A binder for this site on a DUF3047 domain-containing protein has to meet several kinds of chemistry at once. The target presents a sheet of aromatic and aliphatic side chains, a loop in which tryptophans sit beside arginines, and a cluster of aspartates. The problem is to cover the oily surfaces while leaving the charged and polar groups with partners or access to water. All structures and binding outcomes here are computed, and none has been measured.

Target sequence: MNRRMAWLTVFIPLPLLAAPDLEFPPAEIIDWDREVFEGETAYRLVEMEDREAIHALCESSASALYLEQEIDLRETPIIEWSWRIRGSYGEDIDESSREGDDYPVRLYAISDGGWRRWQTRAVNWVWASGKDQGESWPSAYADQVKMVALQSGEEKAGQWVTERRNIREDFARFHDREIETIDAIGLMSDCDDLDTSNEAWFGGIRLLPAEADD

Starting minibinder: QEIPELTEEDKAELRDFFGDDFDFSDAGNPETQAAMAAFFLFLAFGKQTREDVRERLKAFLEERR

Computed backbone of the complex, before any changes:
């Protein structure tokens, strides 16, 4: 009988273990706040072969799932997520126009400027249809939002793709701003400007520390 | 809380966004701050324009009378 074994306490200080990831699995994301711009994209928690996912069914709609949470980019500047599309909207659309400003999947990092709300800025990572992979451009709606095509077209349609970005570096590059926090994360599947439909999926989202070789 | 001291750059940005007659005391007003937070979040999703934000703020301020 080893009654003394129950009294051992873990002596590892939280700061030594405190570079923890922030993790948002699909089961949490499905309960995020919703914002509706046109109709509602149907978001559901689904079980795919070996993972949970957010299923997005878009019918002439634009609506987002989002979380308002301050994230310290000095601790966790890396955002990592996965997504999958059924298909793109076609290579001839012009996403720099309002009429072509729809994406099968898009993810946002939002800096709200603190009390300077008029300084709100966003980086919007997208799976594009007409823009090339690696292109960036100001949103057709407002240049406070910078679009960045991480994927484009049909090449990887039907595949899970994992994306990894340094949020701090992307804000410096696309907004010429050094930021220490973001204030919201969002995702959307939209098809309202093209007046069409689509089907897509999101995996979980993680915020990670920078590694020495990142 | 207390209104932070606006820089000349802050004032220029507010006038550019909301027009030359923007009352700077509104920038620090807590109810106006909450409304601006919501309106700028909408803009950040890339489905609203600067003019949409101006119109929403104008309507908000008019309702307060």
């Amino acid at each position: 009988m080893n009654r003394r074994m129950a009294w051992l306490t873990v002596f590892i200080p939280l700061p030594l273990l405190a570079a923890p990831d922030l993790e948002f699995p699909p089961a949490e994301i499905i309960d995020w706040d919703r914002e509706v711009f046109e109709g509602e994209t149907a978001y559901r928690l689904v079980e795919m072969e070996d993972r949970e996912a957010i299923h997005a069914l878009c019918e002439s709609s634009a609506s987002a799932l989002y979380l308002e949470q301050e994230i310290d980019l000095r601790e966790t500047p890396i955002i990592e997520w996965s997504w999958r599309i059924r298909g793109s909207y076609g290579e001839d659309i012009d996403e720099s126009s309002r009429e072509g400003d729809d994406y099968p999947v898009r993810l946002y990092a939002i800096s709200d400027g603190g009390w300077r709300r008029w300084q709100t800025r966003a980086v919007n990572w997208v799976w594009a249809s007409g823009k090339d992979q690696g292109e960036s451009w100001p949103s057709a709606y407002a240049d406070q939002v910078k679009m960045v095509a991480l994927q484009s077209g049909e090449e990887k349609a039907g595949q899970w793709v994992t994306e990894r970005r340094n949020i701090r570096e992307d804000f410096a590059r696309f907004h010429d701003r050094e930021i220490e926090t973001i204030d919201a994360i969002g995702l959307m599947s939209d098809c309202d400007d093209l007046d069409t439909s689509n089907e897509a999926w999101f995996g979980g989202i993680r915020l990670l520390p920078a590694e020495a070789d990142d | 809380q207390e209104i932070p001291e606006l820089t000349e750059e802050d004032k220029a940005e507010l006038r550019d966004f909301f027009g030359d007659d923007f009352d700077f005391s509104d920038a620090g007003n807590p109810e106006t701050q909450a409304a601006m937070a919501a309106f700028f979040l909408f803009l950040a999703f890339g489905k609203q324009t600067r003019e949409d934000v101006r119109e929403r703020l104008k309507a908000f301020l008019e309702e307060r009378r």

Each step mutates the best design so far, initially the starting sequence. Mutated positions always belong to the binder, and their partners to the target.

Step 1 makes L6→E and F40→Y. Benchmarked against the starting design, the variant ranks lower for predicted binding. L6, in the opening loop, lies against target W115 and W118, while glutamate keeps only W115. In helix 3, Y40 meets target R117, W118 and T120 just as phenylalanine does. Putting a charge beside the tryptophans may be the cost, though the added hydroxyl could also contribute.

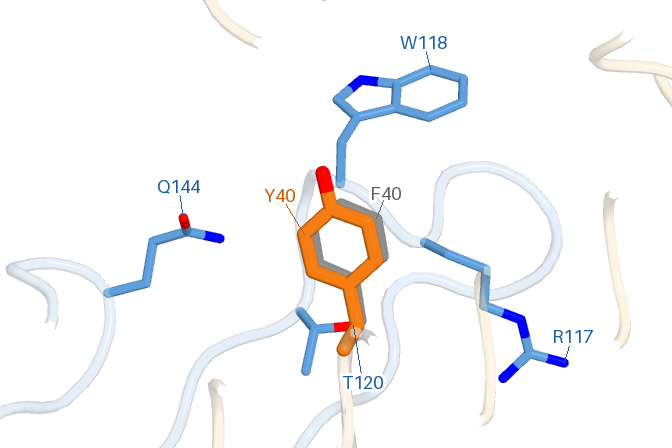
F40→Y beside target R117, W118 and T120, with the old side chain gray, the new one orange and target residues blue. The close-ups each come from a single predicted structure, whose polar contacts are dashed; the discussion ignores those that don't recur across predictions.

If D10→N, F17→W and K47→L are made, as in step 2, predicted binding is about the same. In helix 1, N10 gives up a salt bridge to target R116, while W17 gains a hydrogen bond to the W118 backbone. In the loop after helix 3, leucine keeps lysine's contacts with target F37, Y141 and M188 but loses its salt bridges to D102, D190, D192 and D193. Gains may offset losses, and the mutations are not kept.

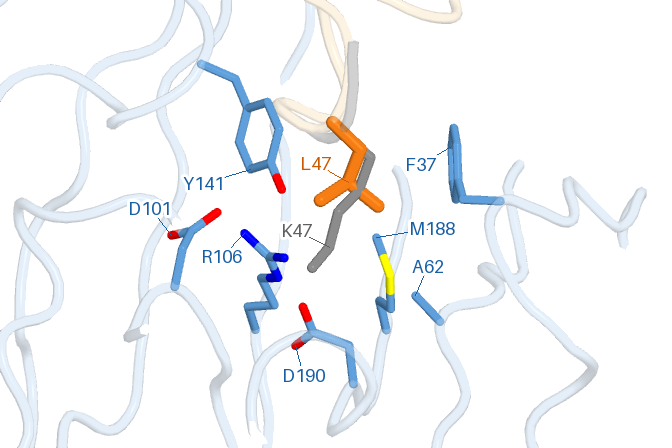
K47→L among target F37, Y141, M188 and D190.

The predicted binding outcome for step 3, K47→I with T49→Y, is a loss. Isoleucine retains target F37 and M188 but leaves Y141 and the aspartates. Y49, in the same loop, keeps Y141 and adds R98. That addition and new backbone hydrogen bonds nearby apparently fail to compensate.

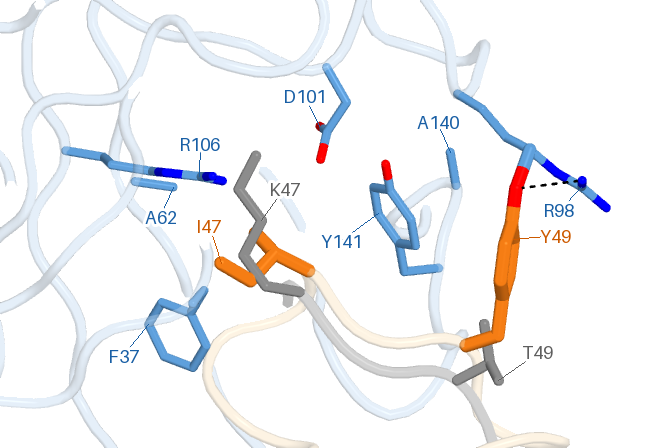
K47→I and T49→Y near target F37, R98 and Y141.

Step 4 combines P4→I, L14→Q and Q33→D, and ranks below the starting design for predicted binding. Loop residue I4 still touches target W115, and Q14 in helix 1 still meets W118, though with a more polar side chain. In helix 3, D33 trades contact with W115, including a hydrogen bond to its backbone, for a salt bridge to R117. A poorer fit around the tryptophans is a plausible cause.

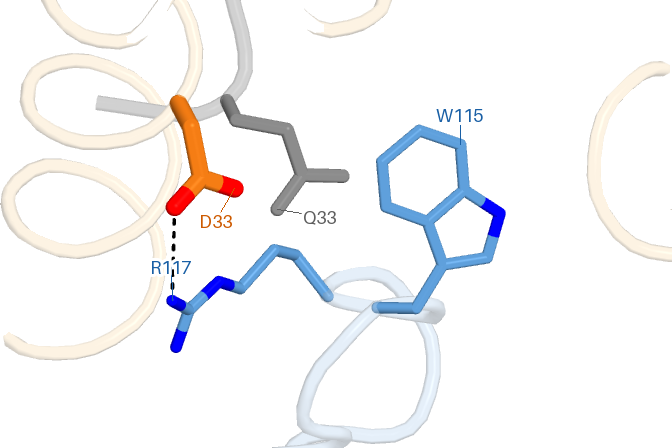
Q33→D beside target W115 and R117.

With step 5's L41→W, F42→Y, K47→L and T49→V, binding would probably be severely compromised. In helix 3, W41 and Y42 both hydrogen-bond to target E35, but position 41 loses E68 and I110. L47 abandons the aspartates, and neither it nor V49 holds Y141. The new hydrogen bonds seem a poor exchange, although no single mutation can be blamed.

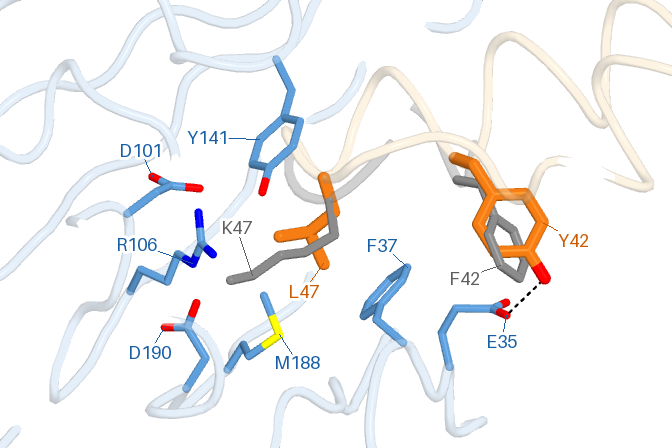
K47→L and F42→Y with target E35, F37 and D190.

For step 6, D10→F, L14→M and F42→K, the predicted outcome is a wash. F10 replaces the salt bridge to target R116 with an aromatic ring against W115, R116 and W118, and M14 stays on W118. K42 forms a salt bridge with target E35. Meanwhile binder L6 loses both tryptophans, so contacts may simply be redistributed. The starting design stays.

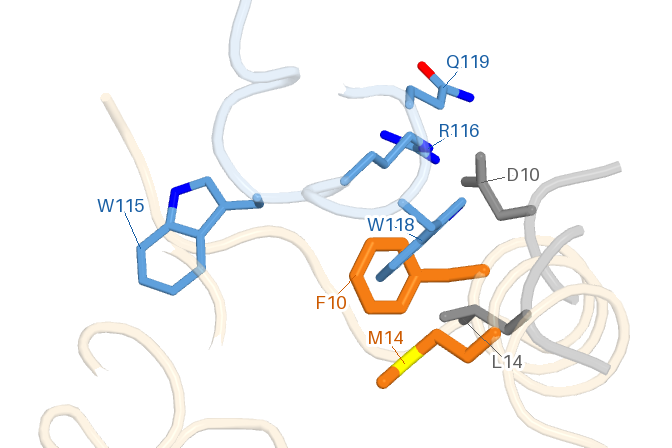
D10→F and L14→M beside target W115, R116 and W118.

Step 7 makes A27→V and Q48→I, and ranks above the starting design for predicted binding. In helix 2, alanine only grazes target W118, whereas valine rests against both W115 and W118. Loop position 48 remains at the fringe of target Y141 and A142. Extra nonpolar cover for the tryptophans is the likelier explanation, though the pair is not separated. Both mutations are carried forward.

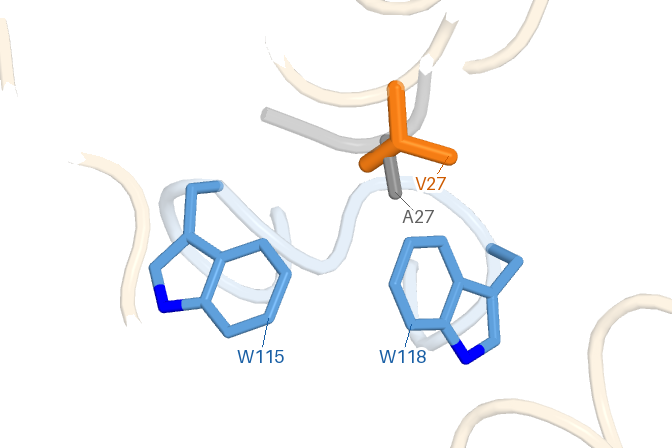
A27→V beside target W115 and W118.

If step 8's L6→W and D10→E are added, binding is expected to weaken. W6 extends from target W115 to R116 and W118. E10 keeps the R116 salt bridge but leaves W118, as does binder V27. The large indole may displace neighbors that already fit well.

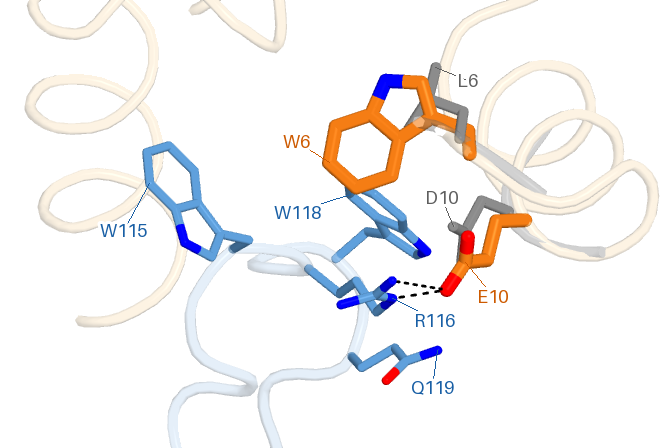
D10→E and L6→W with target W115, R116 and W118.

The predicted outcome for step 9, Q33→N, A37→G and F42→D, is a gain over the best design so far. All lie in helix 3. The shorter N33 amide keeps the hydrogen bond to the target W115 backbone and adds hydrogen bonding to R117, while G37 largely withdraws from that arginine, perhaps making room. D42 still touches target E35 and F37, and its like charge beside E35 offers no obvious benefit. All three are kept.

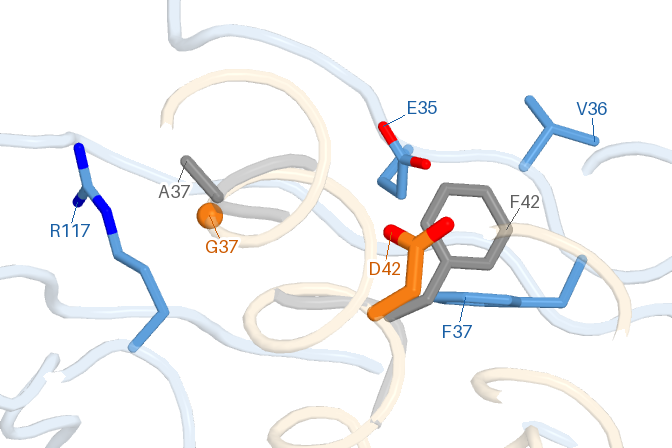
F42→D and A37→G with target E35, F37 and R117.

Step 10, with I3→L, T32→V, D42→A and R50→K, ranks about level with the best design so far for predicted binding. Neither loop position 3 nor helix 3 position 32 makes steady contact, before or after. A42 removes the like charge but also most contact with target E35 and F37, and K50 in helix 4 settles against Q144. The aspartate appears dispensable, but nothing is carried forward.

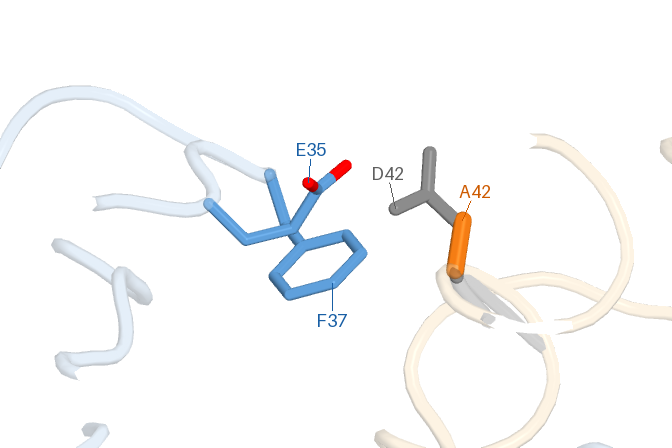
D42→A beside target E35 and F37.

With L6→P, E13→Q, R50→P and E63→A in step 11, binding would probably improve. In helix 1, Q13 preserves glutamate's hydrogen bonds to target W118 and Q119 without the charge. P6 leaves W118 and only brushes W115, P50 meets target A142 where arginine makes glancing contacts, and position 63 in helix 4 stays off the interface. The contacts explain little, though the prolines may stiffen the binder. All four are kept.

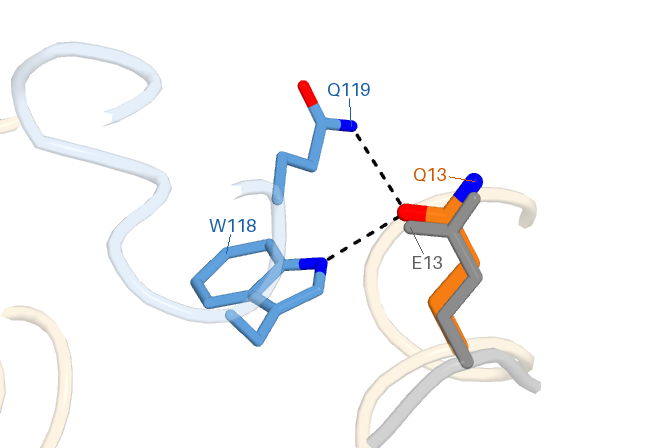
E13→Q beside target W118 and Q119.

For step 12, D10→Q, A34→K and I48→V, the predicted outcome is a large loss. Q10 adds contact with target W115 but loses the R116 salt bridge. In helix 3, K34 loses alanine's slight contact with target R117, and V48 remains peripheral. Since steps 2 and 6 tolerate losing that salt bridge, the cause may lie partly elsewhere: binder N33 loses its backbone hydrogen bond to R117, and L41 loses target I110.

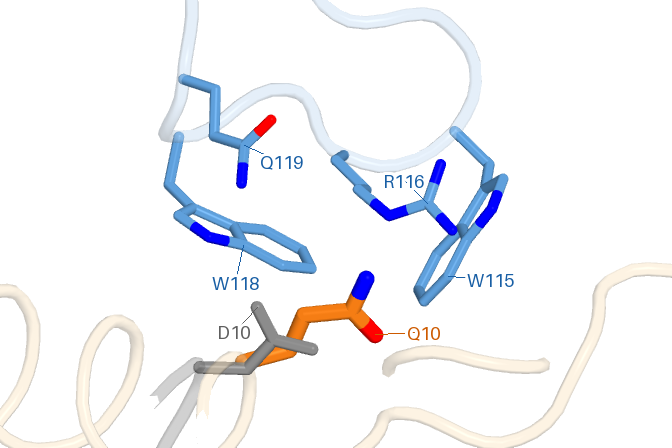
D10→Q with target W115, R116 and W118.

Step 13 makes I3→M, V27→M, F45→S and G46→L, and ranks below the best design so far for predicted binding. Both methionines loosen contact with the target tryptophans. F45, in helix 3, nestles among target F37, A64, Y66, Y108 and I110 and hydrogen-bonds to Y108 through its backbone, and serine surrenders nearly all of this. Loop residue L46 reaches target F37, R106, Y108 and M188, but probably cannot replace the ring.

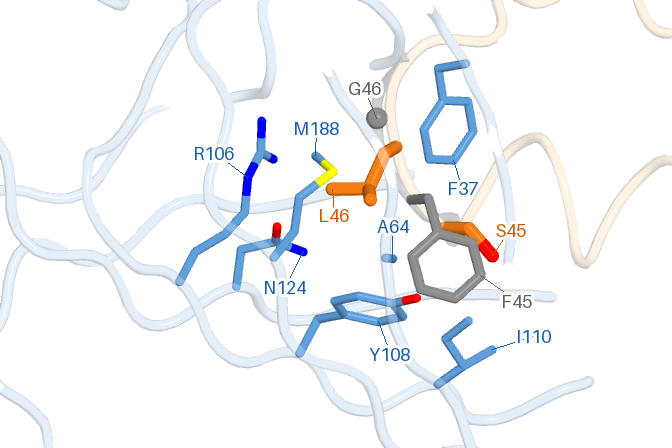
F45→S and G46→L among target F37, Y108, I110 and M188.

If A34→K, L41→K, L43→F and T49→S are made in step 14, binding is likely to suffer. K41 hydrogen-bonds to target Y66 and touches E68 but leaves I110, putting a charge where leucine suits the nonpolar surface. F43 in helix 3 keeps target A142 and Q144, S49 retreats from Y141, and K34 stays marginal. Binder F45 also loses its hydrogen bond to Y108, suggesting a disturbed fit on the sheet.

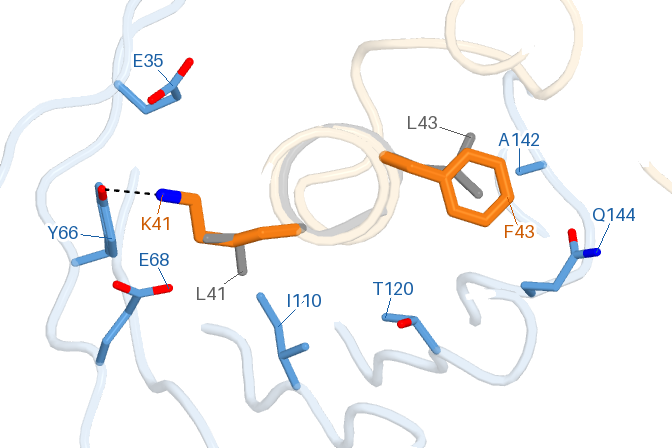
L41→K and L43→F with target Y66, I110, A142 and Q144.

The predicted outcome for step 15, Q13→N, F17→N and L41→V, is a large loss. N13 still touches target W118 but no longer hydrogen-bonds to it or Q119. Position 17 remains marginal, while V41 loses target I110 and scarcely reaches Y66. The side chains at 13 and 41 each shorten by a carbon, which suggests that reach matters even when the chemistry is conserved.

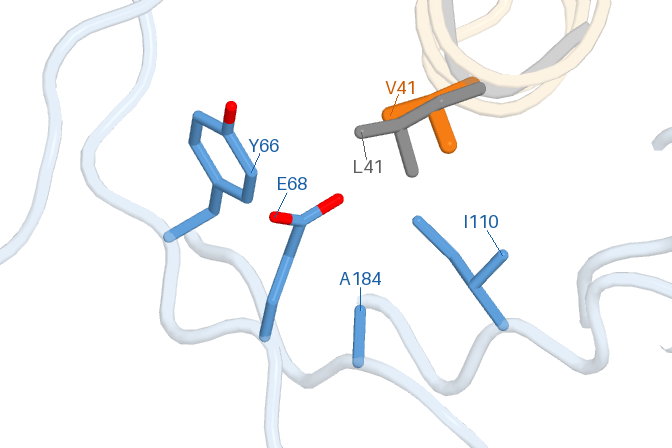
L41→V near target Y66, E68 and I110.

Step 16, V27→F with G46→A, ranks about equal to the best design so far for predicted binding. F27 covers target W115 and W118 as valine does. A46 gains contact with target V145, while binder Q13 stops leaning on W118. The added bulk seems tolerated without net benefit, and neither mutation is kept.

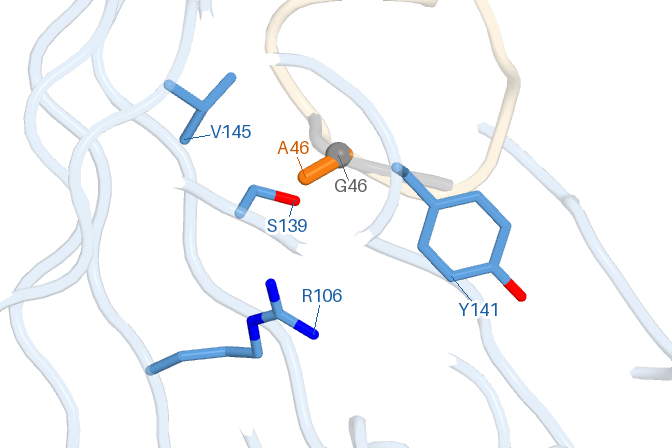
G46→A near target Y141 and V145.

With P4→F and N33→W in step 17, binding would probably be compromised. F4 loses proline's contact with target W115. W33 still hydrogen-bonds to the W115 backbone, but lies against R117 without asparagine's hydrogen bonds to it. Binder V27 loses both tryptophans and M36 loses R117, consistent with crowding by the new indole.

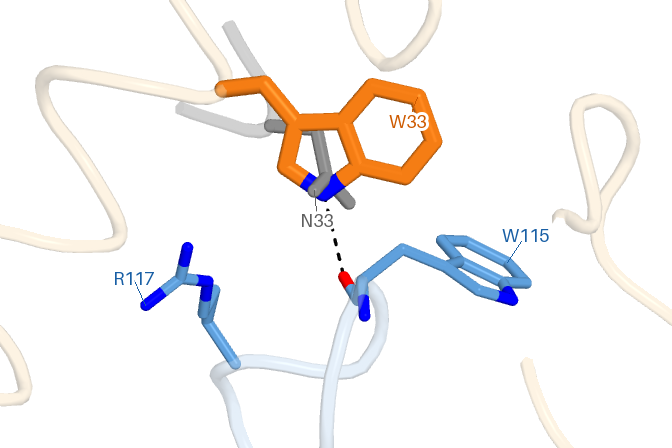
N33→W beside target W115 and R117.

For step 18, Q13→L, A34→W and D42→M, the predicted outcome is a loss. L13 touches target W118 but has no side-chain group to hydrogen-bond with it or Q119. W34 gains no firm contact, and M42 keeps target E35 while losing F37. As in step 15, the missing hydrogen bonds at position 13 are a reasonable suspect.

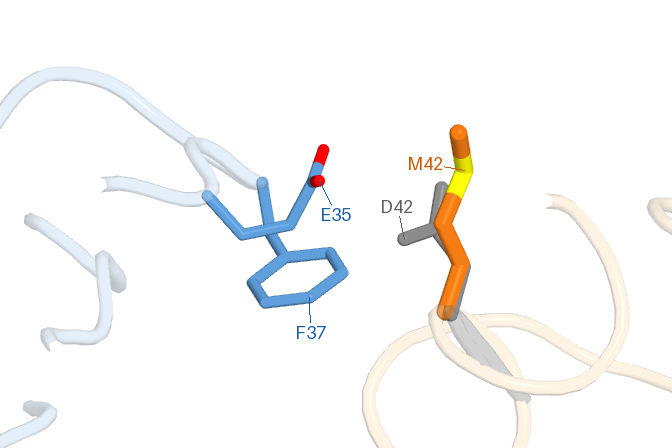
D42→M beside target E35 and F37.

The best design overall comes from step 11 and is predicted to bind far better than the start, with a confidently modelled interface. It carries L6→P, E13→Q, A27→V, Q33→N, A37→G, F42→D, Q48→I, R50→P and E63→A.

Final sequence: QEIPEPTEEDKAQLRDFFGDDFDFSDVGNPETNAAMGAFFLDLAFGKITPEDVRERLKAFLEARR

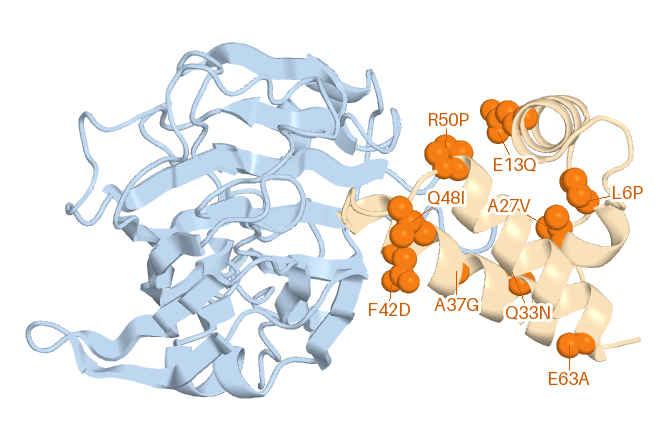
The final complex, with the target pale blue, the binder pale orange and side chains that differ from the start as orange spheres.

Because mutations come in groups, the lessons for individual positions are inferences. Around the target's W115–Q119 loop, the predictions favor nonpolar cover from binder P4, L14, F40 and a valine or phenylalanine at 27. They also favor well-placed polar groups: asparagine at 33 for the W115 backbone and R117, and glutamine's reach at 13 for W118 and Q119. D10 pairs with target R116, though some variants hold level without it.

On the target's sheet, the predictions favor phenylalanine at binder position 45 and leucine at 41, covering the patch around Y66 and I110. Position 42 accepts varied side chains. Binder K47 suits the target's aspartate cluster, although one leucine variant ties, and T49 supplies contact with Y141. The predictions discourage tryptophan at 6 or 33, large residues at 34, shortening or charging 41, shrinking 45, and giving up the hydrogen bonds at 13.